Q: The target is a HAD hydrolase-like protein from a Candidatus Lokiarchaeota archaeon: MTNVNKILVSFDLDYTLIYNSQGIVNSFNYALNKYNLPPKKPNEIEKMIGEPLDHMFSEFSSMDPTILSSAFREFYSRKGIFQSQLIPGVQNILKMLKKHKFQLGVITSKKQEIAEQIIRYLKIRDYFEYVIGETPERKTLGKLDPSLKAIISNKFPEHQVIVVGDHPKDAKLSNNLECFFIGVLTGHYGKEELKKEKPNNSIVVNSVNEISIDLIKNLLKKRKLK

The starting design is an 89-residue minibinder: MSDEELQREFAQLMKEQYGFADDDPAAQRQFRALQEYNQKSENAPLEEAQEAVEELNEANDEFAEELRRRGRRPRRGFNFFDFFRRRRR

The predicted pose of the binder on its target:
């Protein structure tokens, strides 16, 4: 029996609630240019969005990625974060979920301070009980860090939890949290890739706009133990 | 690309993805809000860009509600914000 007052919906940020790819591409190429490296095409960079920044740079250069990441962050904090916008309909979905007494959160691969800045800039911060981004303690494993399960369990001990995201890492996060998953197709991954990572206790929709109270209730009724 | 050409291409995209008529007021409002936001996010002080964010959020809300009312949804994998990103060059 699911109590709607005990439902937590935890969203990814990039390609789930927002588009920020132009800001990321511009910041990436700014960093490369600063150190006389050739720029990369937007789609090459966009395929890596959601991975740790140092990893992204190591795929394109043998230079110390921490130097490139520092240059990225300088431009990104100054300009790139403001090259963001909500996916259409996101604010309506957040309003609808809050109206029905759901509690909402964000778990993202973005650095904690940057995620907070973007969410406040886009006027959606007040919908969320928490925003969890990259910190020094979670830099290596990110969303897959075991501490996230403890954080969520301690703060929301009786809640049914749903992770919403566009990336296989979000499905893996839902496995680590032993919860439900709603995959969205607004990123670079398709239904089969997302269902491969979370075949049970999951559904895939085209965007967050297709999330409804009935969809959530039907998902929670079909709980399969594994 | 001229503003008129951009508006025609946006109208065609909205027709293909959602079935809007070429001159649909909801599609035109969405275009104007998105165009203003994109320009301000590039060129204006932060306060003006953030005001345009709020206006865009409201236009997006109205657009999403209109789609729901019509029973329409986009093709799988659709990202209409790529429209402006690809045309800014």
């Amino acid at each position: 029996m699911t109590n709607v007052n005990k439902i937590l919906v935890s969203f990814d940020l990039d390609y789930t609630l927002i588009y920020n790819s132009q800001g990321i591409v511009n910041s990436f190429n700014y960093a490369l240019n600063k150190y006389n490296l050739p720029p990369k095409k937007p789609n090459e960079i966009e395929k890596m969005i959601g991975e740790p920044l140092d990893h992204m740079f190591s795929e394109f250069s043998s230079m110390d990625p921490t130097i490139l990441s520092s240059a990225f962050r300088e431009f990104y904090s100054r300009k790139g974060i403001f090259q963001s916008q909500l996916i259409p309909g996101v604010q309506n979905i957040l309003k609808m979920l809050k109206k029905h007494k759901f509690q909402l959160g964000v778990i993202t691969s973005k650095k904690q301070e940057i995620a907070e800045q973007i969410i406040r800039y886009l006027k959606i911060r007040d919908y969320f009980e928490y925003v969890i981004g990259e910190t020094p303690e979670r830099k290596t494993l990110g969303k897959l860090d075991p501490s996230l399960k403890a954080i969520i369990s301690n703060k929301f001990p009786e809640h049914q939890v749903i992770v919403v995201g566009d990336h296989p890492k979000d499905a893996k996060l839902s496995n680590n949290l032993e919860c439900f998953f709603i995959g969205v197709l607004t990123g670079h991954y398709g239904k089969e890739e997302l269902k491969k990572e979370k075949p049970n206790n999951s559904i895939v929709v085209n965007s967050v706009n297709e999330i409804s109270i009935d969809l959530i209730k039907n998902l929670l009724k079909k709980r399969k133990l594994k | 690309m001229s503003d008129e050409e951009l508006q025609r291409e946006f109208a065609q995209l909205m027709k293909e993805q959602y079935g809007f008529a070429d001159d649909d007021p909801a599609a035109q409002r969405q275009f104007r809000a998105l165009q203003e936001y994109n320009q301000k996010s590039e060129n204006a002080p932060l306060e003006e860009a953030q005001e345009a964010v709020e206006e865009l959020n409201e236009a997006n809300d109205e657009f999403a509600e209109e789609l729901r009312r019509r029973g329409r949804r986009p093709r799988r994998g659709f990202n209409f914000f790529d429209f402006f990103r690809r045309r800014r060059r």

Where do they meet?

A: Every structure and effect here is a prediction, with no binding measurements behind it. The binder's helix 3 lies along target Y121, L122, L86, P88 and N92, while Y37 in helix 2 hydrogen-bonds to the target backbone at F82 and S84. The binder's later loop and helix 4 reach target Y19, Q22, E46, L185 and E210.

Q: What does L34Y+V53M do to the binder?

A: Predicted binding is about unchanged, so the start remains the working design. Position 34 in helix 2 only grazes the target with either side chain. In helix 3, methionine keeps valine's contact with target L122 but loses Y121.

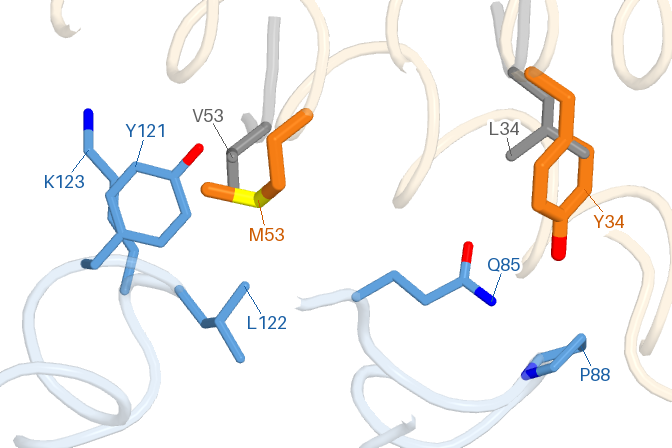
L34Y+V53M near target Q85, P88, Y121 and L122, with old side chains gray, new ones orange and target residues blue. Each close-up shows one of several predicted models, with close polar atoms joined by dashes; the text goes by what most predictions agree on, which may be fewer bonds.

Q: And N79K?

A: It is predicted to boost binding, and it is kept. The loop asparagine rests against target Y19, whereas lysine has no lasting partner. The benefit may be indirect: binder F78 settles onto target I87 and P88, although binder F81 leaves target Q85.

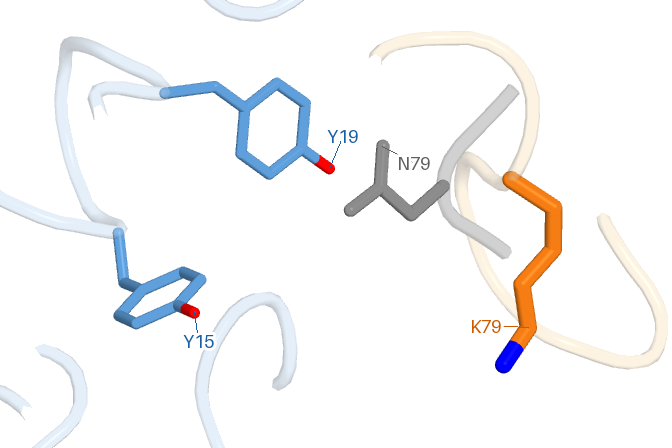
N79K near target Y15 and Y19.

Q: What about V53N+A64V, both in helix 3?

A: Predicted binding is improved, and both join the working design. N53 trades nonpolar contact with target Y121 and L122 for a hydrogen bond to the S84 backbone. The larger V64 extends alanine's contact with target P88 to G89 and N209. Either edit, or both, could be responsible.

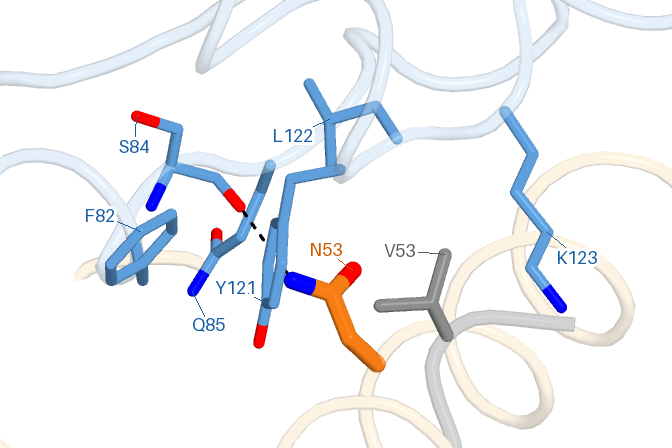
V53N near target S84, Y121 and L122.

Q: How does F80R fare?

A: It is a predicted loss. This loop position leaves target P88 to lie against Y19 and hydrogen-bond to S21, and helix 2 loses bonds to target Q22 and N26. An aromatic ring against proline seems more useful than arginine's new contacts, and F80 stays.

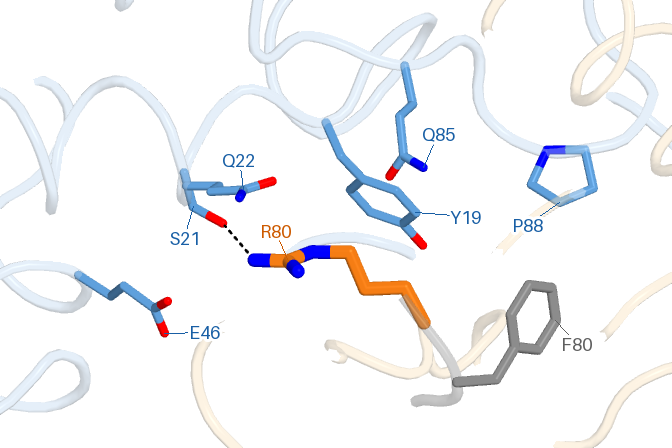
F80R near target Y19, S21 and P88.

Q: What happens with L46P?

A: Predicted binding hardly moves, and leucine is retained. In helix 3 it touches target F82 and Y121, while proline makes no consistent contact, suggesting that this packing is dispensable.

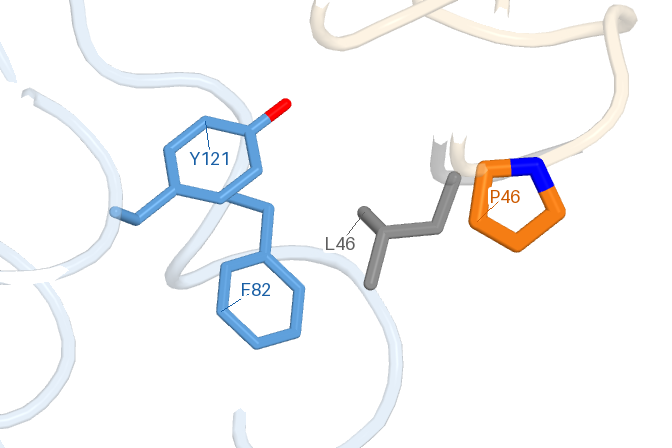
L46P near target F82 and Y121.

Q: And N57K+D82V?

A: The pair is predicted to diminish binding sharply and is dropped. N57 in helix 3 sits against target L86, and D82 in helix 4 lies near the similarly charged target E46. Removing that repulsion might seem helpful, but the mutant cannot be placed reliably on the target, so its contacts offer no explanation.

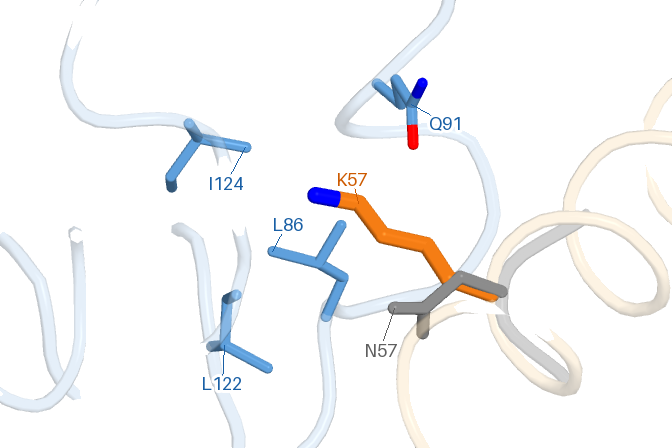
N57K, overlaid on the earlier design's pose, near target L86, Q91 and L122.

Q: What does N60S do?

A: It leaves predicted binding essentially level and is not adopted. Both side chains touch target P88 from helix 3, so the shorter one appears to do the same job.

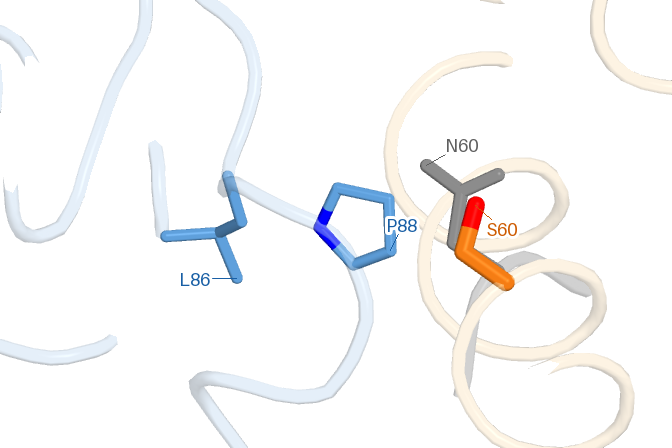
N60S near target L86 and P88.

Q: How about V64A+P74R?

A: This is a large predicted loss, and neither is kept. Alanine still touches target P88 and bonds to N209 through its backbone, but gives up valine's packing against G89 and N209. Loop position 74 goes from brushing target N206 and N209 to a backbone hydrogen bond with N206. Thinner packing or the loss of proline's rigidity could be the cause.

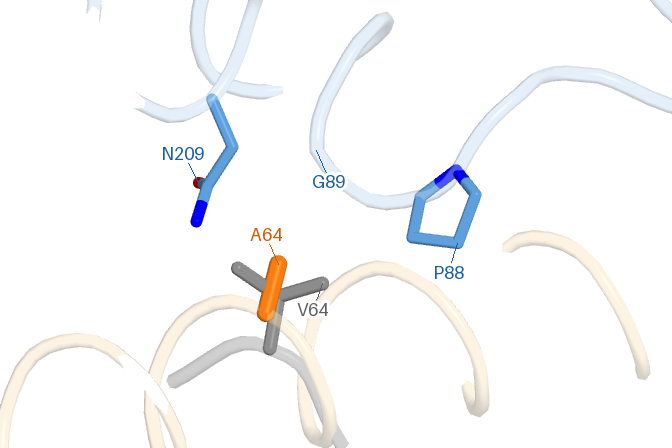
V64A near target P88, G89 and N209.

Q: And F81Y+R85M, in helix 4?

A: They bring a predicted gain and are carried forward. Y81 keeps the ring contact with target Y19, and a hydrogen bond from its backbone replaces packing against target Q85. M85 gives up arginine's salt bridge to target E46, but keeps P42 and adds Q22 and V25, a patch that plausibly suits a flexible nonpolar chain. Binder Y37 also regains its bond to the target S84 backbone. Neither edit can be credited alone.

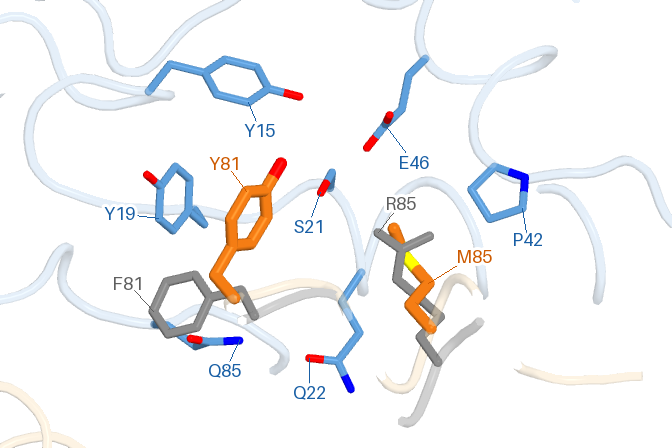
F81Y+R85M near target Y19, Q22, P42, E46 and Q85.

Q: What comes of L56E+F78T?

A: Predicted binding is reduced, so the working design stands. L56 in helix 3 leans on target Q85, which glutamate only skims. In the loop, F78 covers target I87 and P88 and bonds to Y19 through its backbone, while threonine holds none of these. Both edits remove nonpolar packing, a likely source of the loss.

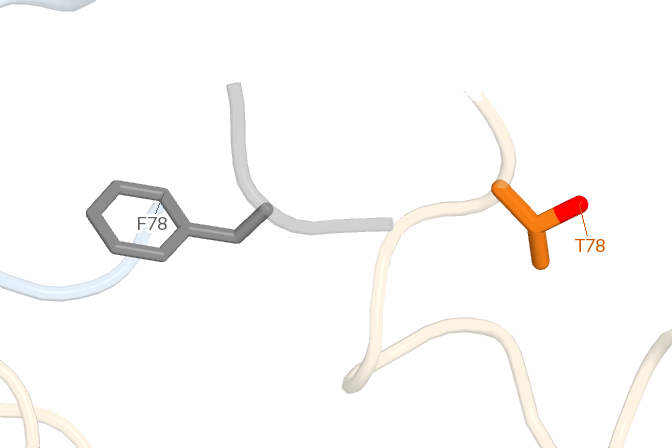
F78T, with the old binder overlaid on the new pose and no target residue near enough to draw.

Q: What about N53K?

A: Predicted binding is greatly reduced, and N53 stays. Lysine keeps the bond to the target S84 backbone and even adds contact with Y121 and L122. However, binder Y37 loses its bonds to target Q22 and S84, and binder L56 leaves target Q85. Since the long methionine is tolerated here in the starting design, the trouble may be charge more than length.

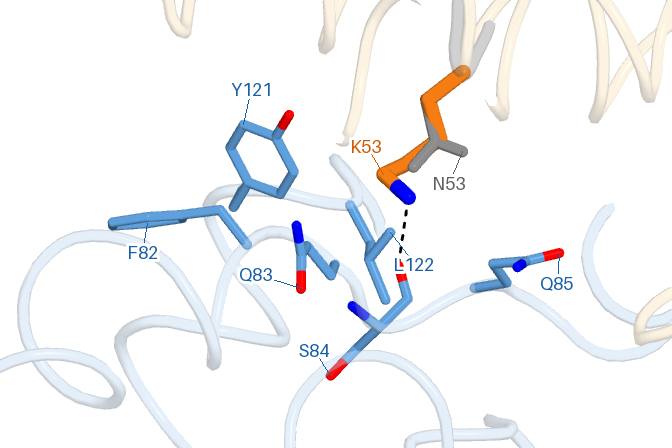
N53K near target S84, Q85, Y121 and L122.

Q: And F78K+Y81F?

A: The result is a large predicted loss, and both are discarded. K78 leaves target Y19, I87 and P88 for G187 and H188. F81 leaves target Y19 and Q85 for I87, P88, T186 and S207, as though filling the vacancy. Earlier working designs carry F81, which casts suspicion on F78K without isolating it.

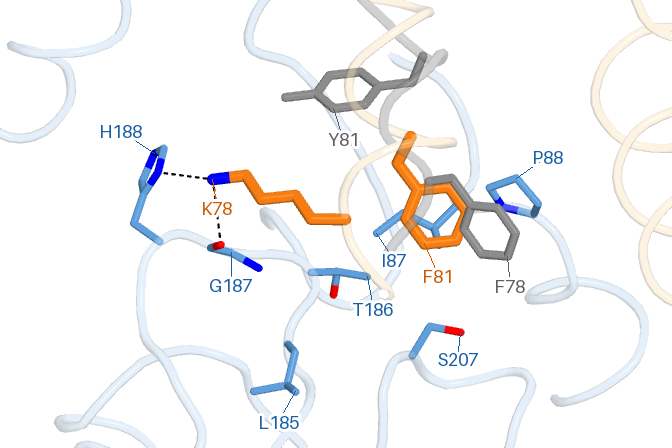
F78K+Y81F near target I87, P88, G187 and H188.

Q: How does E42Y+F78L compare?

A: It is predicted to diminish binding and is set aside. In helix 2, tyrosine keeps glutamate's bonds to target N26 and K79 but loses Q22. L78 retains target P88 while losing I87 and Y19. Nonpolar character alone may not suffice at 78, though E42Y could share the blame.

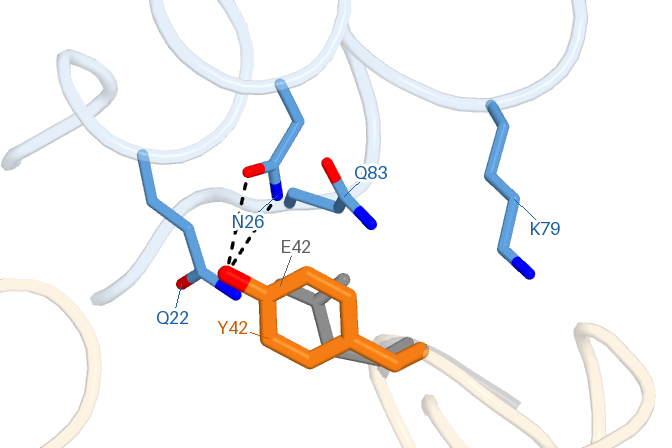
E42Y near target Q22, N26 and K79.

Q: What about Y37R+E42K, in helix 2?

A: Predicted binding falls steeply, so neither is kept. R37 still bonds to target Q22 but shifts from S84 and Q85 to Q83. K42 loses target Q22 and N26, keeping only its backbone bond to K79, and binder S41 loses its bonds too. The positive side chains appear to disrupt a shared polar network.

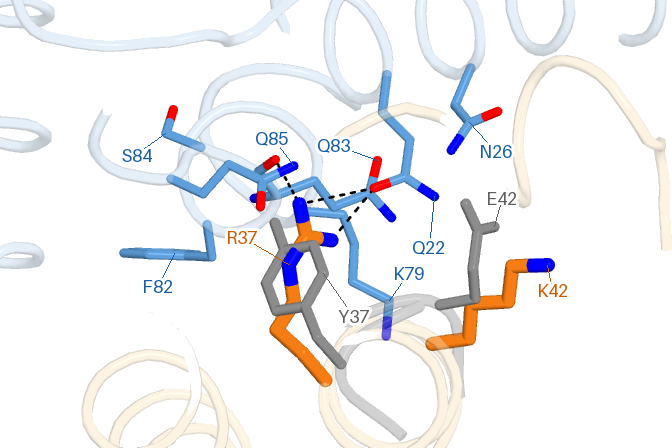
Y37R+E42K near target Q22, N26, K79 and Q83.

Q: And L46F+R76M?

A: This mutant is a predicted loss and is not retained. F46 touches target F82 and Y121, as leucine does. In the loop, methionine stays against target L185 but cannot make arginine's hydrogen bond to the Y189 backbone. That may matter, as may the bonds that helix 2 loses to target Q22, Q83 and S84.

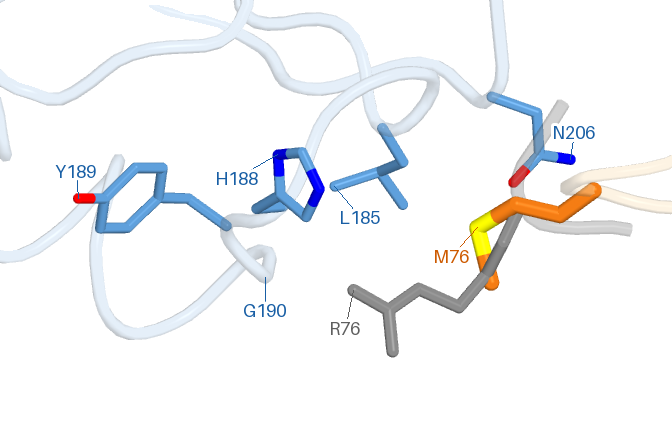
R76M near target L185 and Y189.

Q: What does Q50Y+N53W do?

A: It is predicted to diminish binding greatly and is dropped. From helix 3, Q50 hydrogen-bonds to and rests on target Y121, while N53 bonds to the target S84 backbone. Two bulky rings a turn apart might crowd this spot, but the mutant's placement is too uncertain to tell.

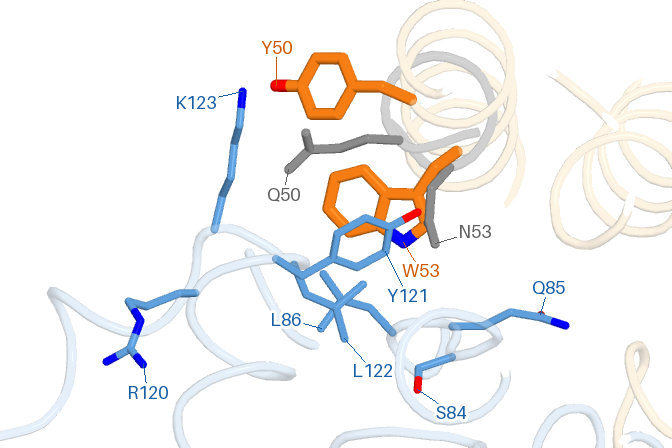
Q50Y+N53W, overlaid on the earlier design's pose, near target S84, Y121 and L122.

Q: And Q50A+R76F?

A: Predicted binding is much reduced, leaving the working design as it is. A50 touches target Y121 without glutamine's hydrogen bonds. F76 abandons target L185 and Y189 for Y19 and P88, and binder F78 picks up target Y15 and H188, suggesting a rearranged loop. Either change could be costly.

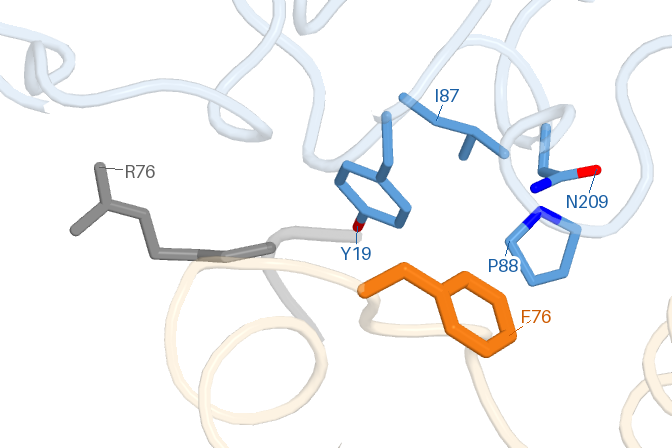
R76F near target Y19 and P88, with the old binder overlaid on the new pose.

Q: Which design is best overall?

A: The one carrying V53N+A64V+N79K+F81Y+R85M, with a confidently modelled interface and a large predicted gain over the start: MSDEELQREFAQLMKEQYGFADDDPAAQRQFRALQEYNQKSENAPLEEAQEANEELNEANDEFVEELRRRGRRPRRGFKFYDFFMRRRR

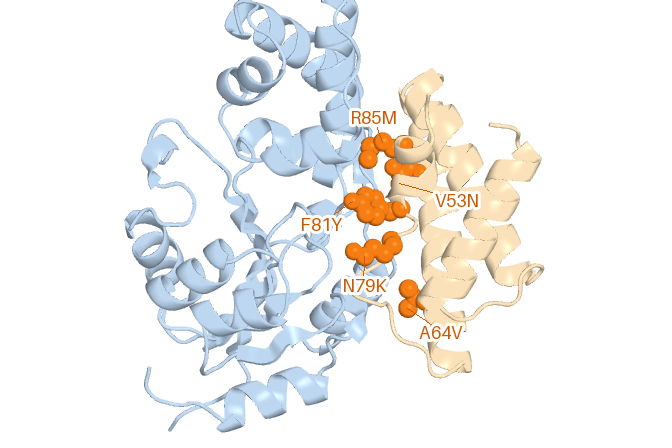
The final complex, with the target pale blue, the binder pale orange and side chains that differ from the start as orange spheres.

Q: What does this target want from a binder?

A: The predictions favor nonpolar cover around target I87 and P88, supplied by binder F78 and V64, with phenylalanine also retained at 80. In helix 4, they favor the pairing of Y81 against target Y19 with M85 against target V25 and P42.

They also favor well-placed hydrogen bonds. Binder Y37, S41 and E42 engage target Q22, N26, Q83 and S84, while binder Q50, N53 and R76 reach the target backbone at Y121, S84 and Y189, respectively. Binder positions 34, 46 and 60 look more tolerant, and K79 helps without a steady contact of its own.

The clearest things to avoid in the binder are lysine at 53 and arginine at 80. Paired edits also argue, less directly, against replacing F78, placing positive charges at 37 and 42, or putting large rings at 50 and 53. Added local contacts can come with a predicted loss when bonds elsewhere give way.